# A nanobody against a strand and helix surface of a Lactococcus NUMOD-like protein

An exposed tyrosine, on a helix near the target's C-terminus, lay beside the strand along which the nanobody's CDR3 ran. The target was a DNA endonuclease I-HmuI-like NUMOD-like domain-containing protein from Lactococcus, possibly a single domain of it. All structures, and all gains, losses and ties in affinity, were computed rather than measured.

Target sequence: MAWSKESREKQSNRFLNPFKVIDYRGEVIAVYKNSVQAEKDGFQSNAIRQVLNGRAKSHKGFTFERISVDEYLEYIGEE

Starting nanobody (VHH): EVQLLESGGGLVQPGGSLRLSCAASGRTFGIVKMAWFRQAPGKERELVSEIKRSGRTNYADSVKGRFTISRDNSKNTLYLQMNSLKPEDTAVYYCNAARRLGDAIFFYWGQGTLVTVSS

The predicted pose of the binder on its target:
């Protein structure tokens, strides 16, 4: 049975662990759905998780902070 | 990417008015929200007002009834009309844009424009 685009998006959304990317100036420059999604932009998902969990101070000069699913959905949901 | 350029700041007496502008250029498709933030000396940057692509607006309580955010889509320009200015409105005002690319959001900041309210 072929997976629809909508079914794949629904399955992907069950892995929401969203976070902010914060640059050296302390400014938020991006929000990602999860750390795996950030790999397309050159981040390493394991390294992001180590910063988020307090096991590392930074990754590629950035820090990261988790956000709630509701906050992430507000960013994505333009009305 | 997206470039934001603020203008319209200056020195004004209490009770006066100013109109800030922010011209957006570059890859402006996908912008879902634009906003004004401000930062007073020794304080954290705070949201002043925002406007979504739908036209929906939001204001900080401290500026409600005095400030009006608006957007001219034909010119890709964001405005902040500031009336009944108070000394506590003194700050550097920053333009901000949120651009959605798929499941990610990217944020862009202008350089800021200084507003000083003083007698």
């Amino acid at each position: 049975m072929a997976w629809s685009k909508e079914s794949r998006e629904k399955q992907s959304n069950r892995f929401l662990n969203p976070f902010k990317v914060i640059d050296y100036r302390g400014e938020v420059i991006a929000v990602y759905k999860n750390s795996v999604q950030a790999e397309k932009d050159g981040f390493q998902s394991n390294a992001i998780r180590q910063v988020l969990n307090g096991r590392a101070k930074s990754h590629k000069g950035f820090t990261f902070e988790r956000i709630s699913v509701d906050e992430y959905l507000e960013y994505i949901g333009e009305e | 990417e997206v470039q934001l350029l603020e203008s319209g700041g200056g020195l004004v007496q209490p009770g006066g008015s100013l109109r800030l502008s922010c011209a957006a250029s570059g890859r402006t498709f996908g912008i879902v929200k634009m906003a004004w933030f401000r930062q007073a000396p020794g304080k954290e940057r705070e949201l002043v007002s925002e406007i979504k692509r739908s036209g929906r607006t939001n204001y900080a309580d401290s500026v409600k009834g005095r400030f009006t955010i608006s957007r001219d889509n034909s010119k890709n320009t964001l405005y902040l009309q500031m009336n009944s200015l108070k000394p506590e409105d003194t700050a550097v005002y920053y333009c901000n844009a949120a651009r959605r690319l798929g499941d990610a959001i990217f944020f862009y900041w202008g350089q800021g424009t200084l507003v000083t309210v003083s007698s």

Numbering is sequential along each chain, not by an antibody scheme. Each mutant carried changes to the binder and was compared with the parent sequence, meaning the best design up to that point.

## CDR2 and the middle of CDR3

The first mutant combined R56Q and D103E. Arg56 in CDR2 had no steady contact, while Asp103 in CDR3 formed a salt bridge with target Lys33 and a hydrogen bond from its own backbone to target Tyr72. Predicted affinity was about level with the parent sequence, which was retained. Gln56 made no contact, and Glu103 kept both interactions while adding a backbone hydrogen bond to target Gln37. Either acid apparently suited the lysine.

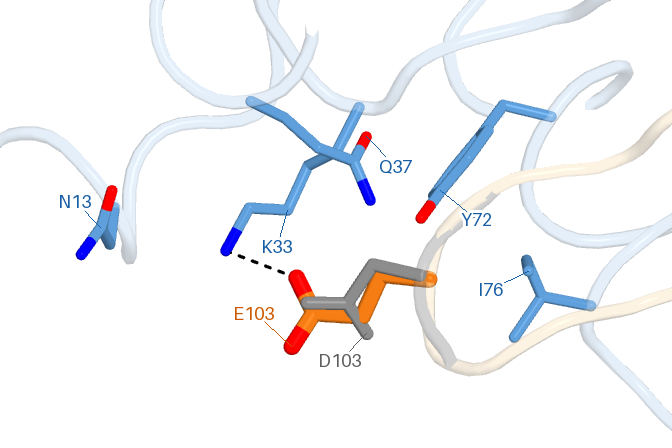
D103E near target Lys33, Gln37 and Tyr72, with the old side chain in gray, the new one in orange and target residues in blue. Each close-up shows one of several predicted models, with close polar atoms joined by dashes; a bond that most other predictions lack is treated as absent in the text.

R53Y was paired with I105V. Arg53 in CDR2 had no lasting contact, whereas Ile105 in CDR3 bonded backbone to backbone with target Val31 and packed against the helix at Tyr75 and Ile76. The mutant's affinity appeared far lower in the prediction. No reliable pose emerged, so neither change could be singled out.

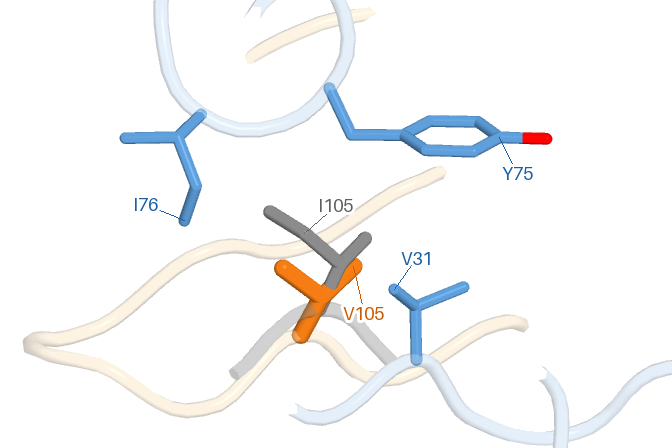
I105V overlaid on the earlier pose, near target Val31, Tyr75 and Ile76.

R53L and R56I replaced two CDR2 arginines, neither in steady contact with the target. Modelled binding became much worse. The new hydrophobic side chains also made no contact, leaving the loss unexplained by the interface.

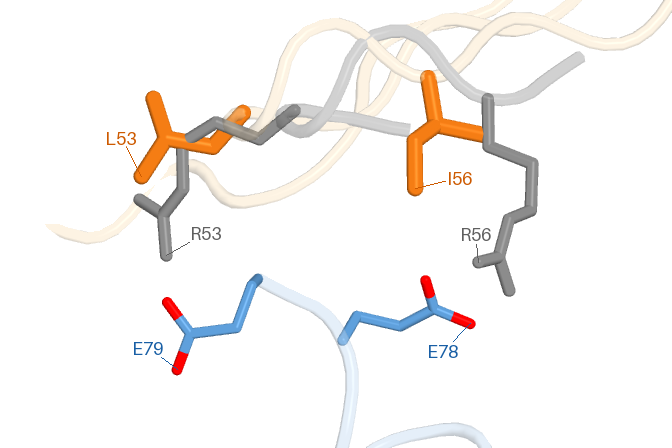
R53L and R56I with target Glu78 and Glu79.

S54G and I105T altered Ser54 in CDR2, which hydrogen-bonded to the backbone of target Glu79, and the helix-facing Ile105. The binder showed a large predicted loss in affinity and could not be placed with confidence. Glycine lacks serine's hydroxyl, and threonine would bring a polar group to a hydrophobic patch, so either may have contributed.

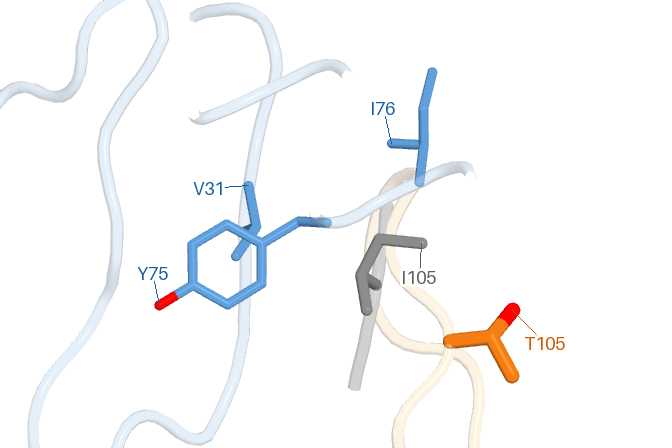
I105T with target Val31, Tyr75 and Ile76.

## CDR3 along the target strand

F106Y and F107L changed adjacent phenylalanines. Phe106 lay against target Ala30 and Tyr32. Phe107 covered target Val28 through Val31 and Tyr75, and paired with the backbone of Ile29. Computed affinity was higher, and this mutant became the parent sequence. Tyr106 packed on target Ala30 and Asp41 and hydrogen-bonded to the aspartate. Leu107 kept the backbone pairing and the packing on Val28 and Ile29, while binder Ala98 came against target Tyr75. The new hydroxyl plausibly helped, though its effect was not isolated.

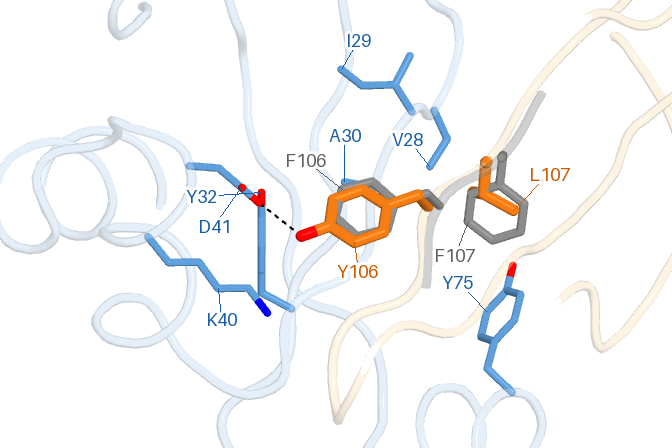
F106Y and F107L with target Val28, Ile29, Ala30, Tyr32, Asp41 and Tyr75.

V32K and Y106H involved Val32 in CDR1, which only grazed target Tyr75, and the tyrosine bonded to target Asp41. Binding was predicted to get much worse. Lys32 rested on target Glu79, and His106 kept the hydrogen bond but not the packing. Binder Lys33 and Ala98 also left target Tyr75, and binder Lys52 lost a salt bridge to target Glu74. The bond to Asp41 seemed insufficient by itself.

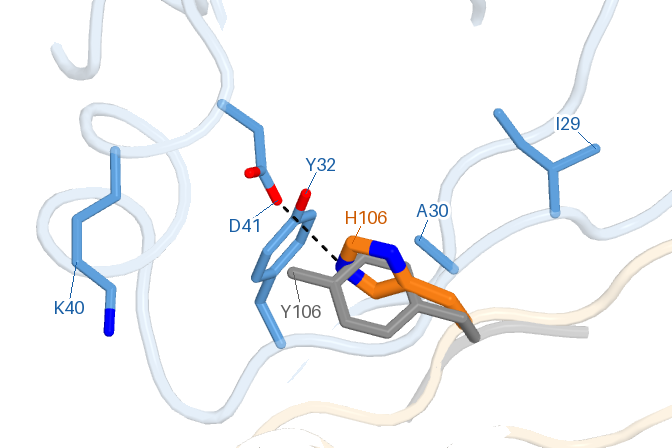
Y106H with target Ala30, Tyr32, Lys40 and Asp41.

A104Y and I105V changed Ala104, which packed on target Tyr32, and its neighbour Ile105 against the helix. Predicted affinity fell far below that of the parent sequence. Val105 preserved the isoleucine's contacts, but Tyr104 engaged target Gln37 instead of Tyr32, and binder Ala98 lost its contact with Tyr75. The ring may have been too bulky for this position.

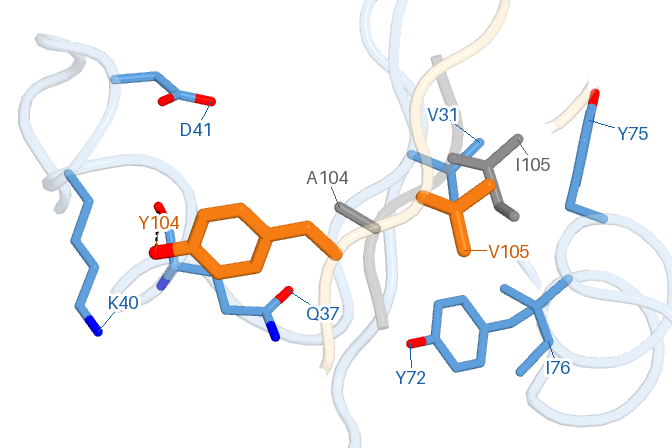
A104Y and I105V with target Val31, Gln37, Tyr75 and Ile76.

R100H accompanied I105Y. Arg100 in CDR3 packed on target Ile76 and hydrogen-bonded to its backbone, while Ile105 touched both Tyr75 and Ile76. The mutant's computed affinity was much lower. His100 bonded to the target backbone at Tyr75, Ile76 and Glu78, and Tyr105 bonded to Glu78 but no longer packed on Ile76. Binder Lys33 moved from target Tyr75 to Glu78, and the Ala98 and Lys52 contacts disappeared. The added polar bonds apparently did not make up for the disturbed packing.

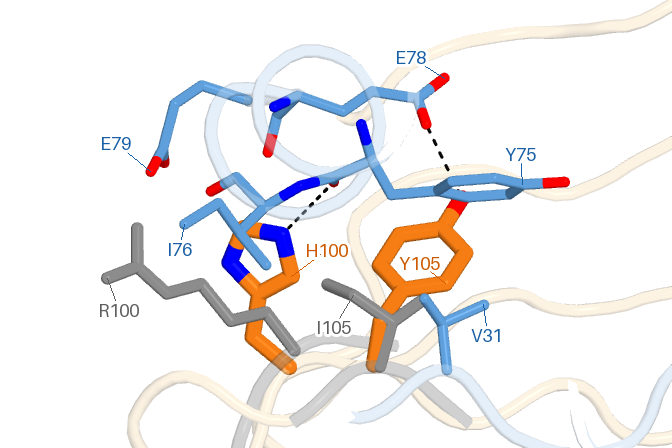
R100H and I105Y with target Val31, Tyr75, Ile76 and Glu78.

A104T and I105V again changed the alanine on target Tyr32 and the isoleucine against the helix. Modelled binding improved, and the mutant became the parent sequence. Thr104 stayed on Tyr32 and added packing and a hydrogen bond with target Lys40, while Val105 kept the isoleucine's contacts. The gain came despite the loss of binder Lys33, Lys52 and Ala98 contacts. Because this mutant differed from A104Y/I105V only at position 104, threonine was clearly favored over tyrosine there, probably for being compact and polar.

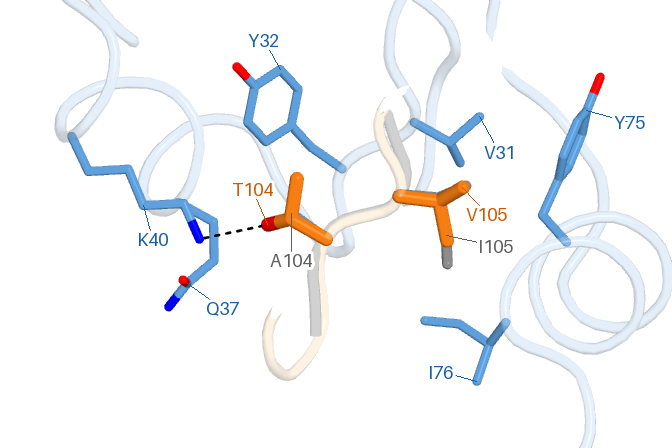
A104T and I105V with target Val31, Tyr32, Lys40, Tyr75 and Ile76.

## The front of CDR3 and the target helix

R56I and R100K replaced the non-contacting Arg56 and the arginine bonded to the backbone of target Ile76. A large loss in affinity was predicted. The pose shifted, Ile56 made no contact, and Lys100 merely brushed target Glu78. Positive charge alone may not substitute for arginine's broad hydrogen-bonding group, although R56I had also appeared in an earlier weakened mutant.

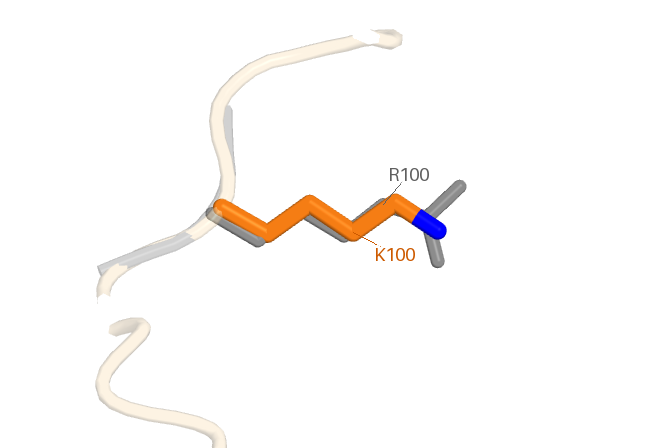
R100K with the old binder overlaid on the new pose, where no target residue was close enough to draw.

R100I and L101Y changed that same arginine and Leu101, which scarcely reached target Lys40. Affinity appeared lower in the model. Ile100 still packed on target Ile76 but could not supply the side-chain hydrogen bond, and Tyr101 remained marginal. The missing bond was the likelier cause.

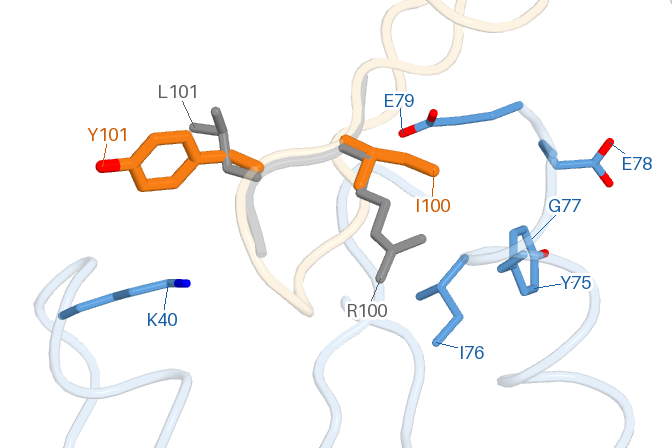
R100I and L101Y with target Lys40, Ile76 and Glu78.

R100I was then combined with D103N, altering the partners of target Ile76 and Lys33. Predicted binding became far worse, with no dependable pose. The drop exceeded that of R100I/L101Y, suggesting that neutralizing the acid opposite Lys33 carried a further cost.

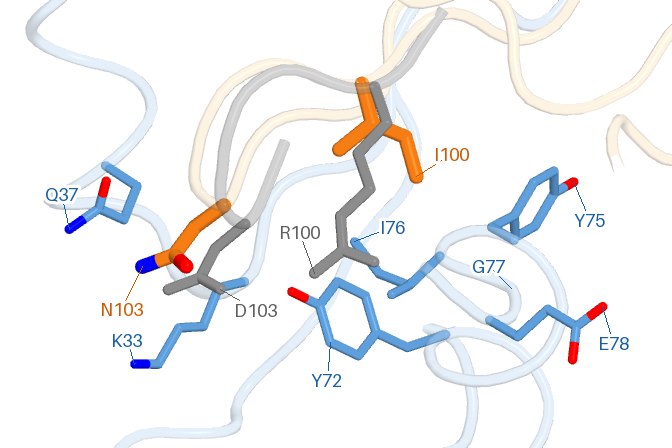
R100I and D103N overlaid on the earlier pose, near target Lys33, Tyr72 and Ile76.

G102Y and T104F replaced Gly102, in faint contact with target Ile76, and the threonine that engaged target Tyr32 and Lys40. The binder showed a steep computed loss in affinity. Tyr102 found no stable partner. Phe104 packed on target Tyr32, Gln37 and Lys40 but lacked the hydrogen bond. As with Tyr104, a ring seemed ill suited here, though losing glycine's flexibility may also have mattered.

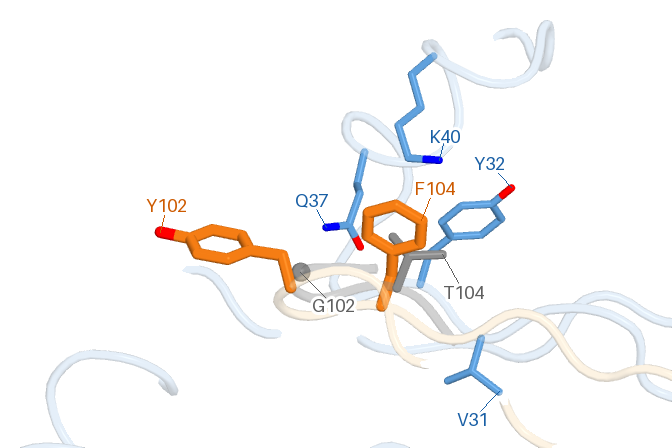
G102Y and T104F with target Tyr32, Gln37 and Lys40.

L101N and V105W changed the leucine at the fringe of target Lys40 and the valine against target Tyr75 and Ile76. The mutant's predicted affinity was far lower, and its placement was uncertain. Tryptophan probably crowded the space between strand and helix, in keeping with the Tyr105 mutant.

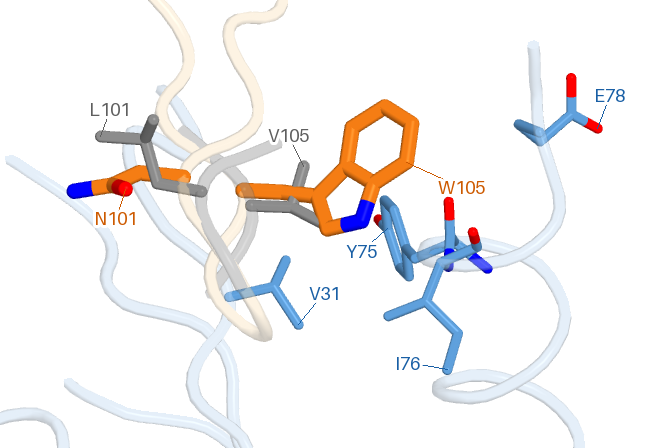
L101N and V105W with target Val31, Tyr75 and Ile76.

## The flanks of the interface

R100L and Y106F changed the residues hydrogen-bonded to target Ile76 and Asp41. Binding worsened in the prediction. Leu100 packed on Ile76 and Phe106 on target Ala30, but both bonds were gone. Thr104 also lost its packing on target Lys40, while binder Lys52 regained its salt bridge. Hydrophobic contact alone appeared insufficient at one or both positions.

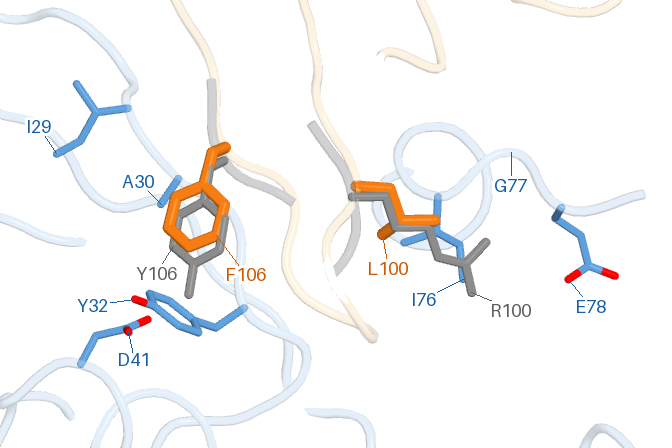
R100L and Y106F with target Ala30, Asp41 and Ile76.

V105I and Y106K changed the valine against the helix and the tyrosine on target Asp41. Predicted affinity dropped relative to the parent sequence. Ile105 matched the valine's contacts, and Lys106 packed on target Ala30 and formed a salt bridge with Asp41. However, Thr104 lost all contact with target Lys40, which may have outweighed the new charge pair.

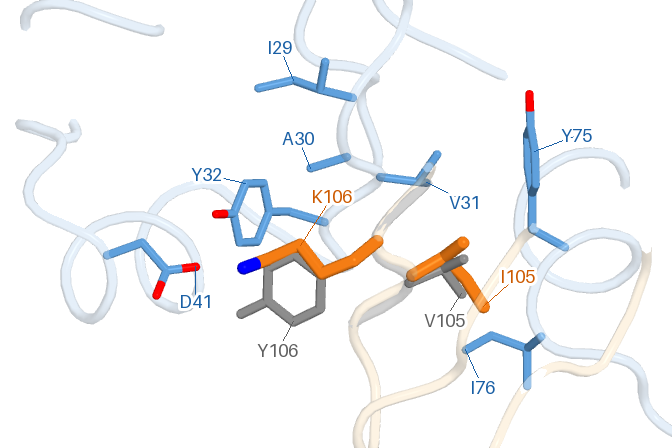
V105I and Y106K with target Ala30, Val31, Asp41, Tyr75 and Ile76.

V32I and R56S altered CDR1 and CDR2 residues that had no steady contact in this parent sequence. Computed affinity was much lower, and no convincing pose was found. The contacts offered no explanation.

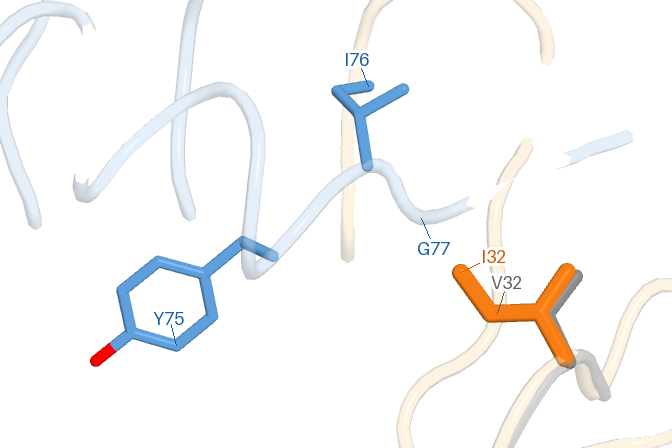
V32I overlaid on the earlier pose, near target Tyr75, Ile76 and Gly77.

## What the target favored

The best design carried A104T, I105V, F106Y and F107L. It was predicted to bind far better than the starting nanobody, with a confidently modelled interface.

Final nanobody: EVQLLESGGGLVQPGGSLRLSCAASGRTFGIVKMAWFRQAPGKERELVSEIKRSGRTNYADSVKGRFTISRDNSKNTLYLQMNSLKPEDTAVYYCNAARRLGDTVYLYWGQGTLVTVSS

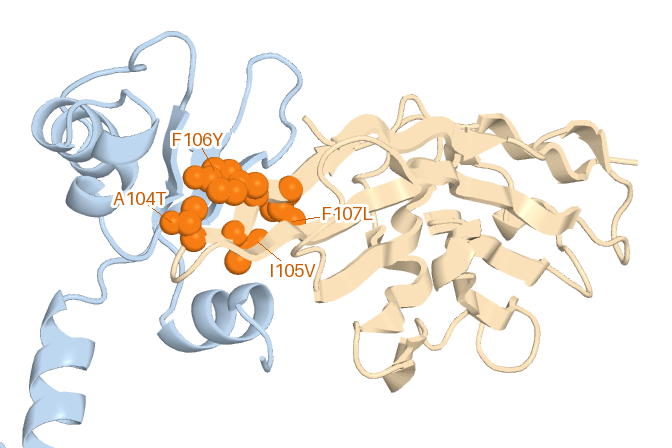
The final complex, with the target in pale blue, the binder in pale orange and side chains that differ from the start as orange spheres.

The predictions favored a CDR3 that paired its backbone with target Ile29 and Val31 through positions 107 and 105. Both positions suited aliphatic side chains: valine or isoleucine at 105 against target Tyr75 and Ile76, and leucine at 107 over Val28, Ile29 and Tyr75.

Around that core, they favored arginine at 100 for the Ile76 backbone, an acid at 103 for target Lys33, threonine at 104 for Tyr32 and Lys40, and tyrosine at 106 for Asp41. Binder framework residues Arg45 and Trp109 engaged target Glu27, and Ser54 bonded to target Glu78.

The predictions argued against aromatic rings at 104 or 105, a polar residue at 105, a neutral residue at 103, and replacing Arg100 or Tyr106. Mutants that changed binder Val32 or Arg53, or put anything tested other than glutamine at 56, also fared poorly despite little direct contact there. Because changes always came in pairs, most of these preferences remained inferences.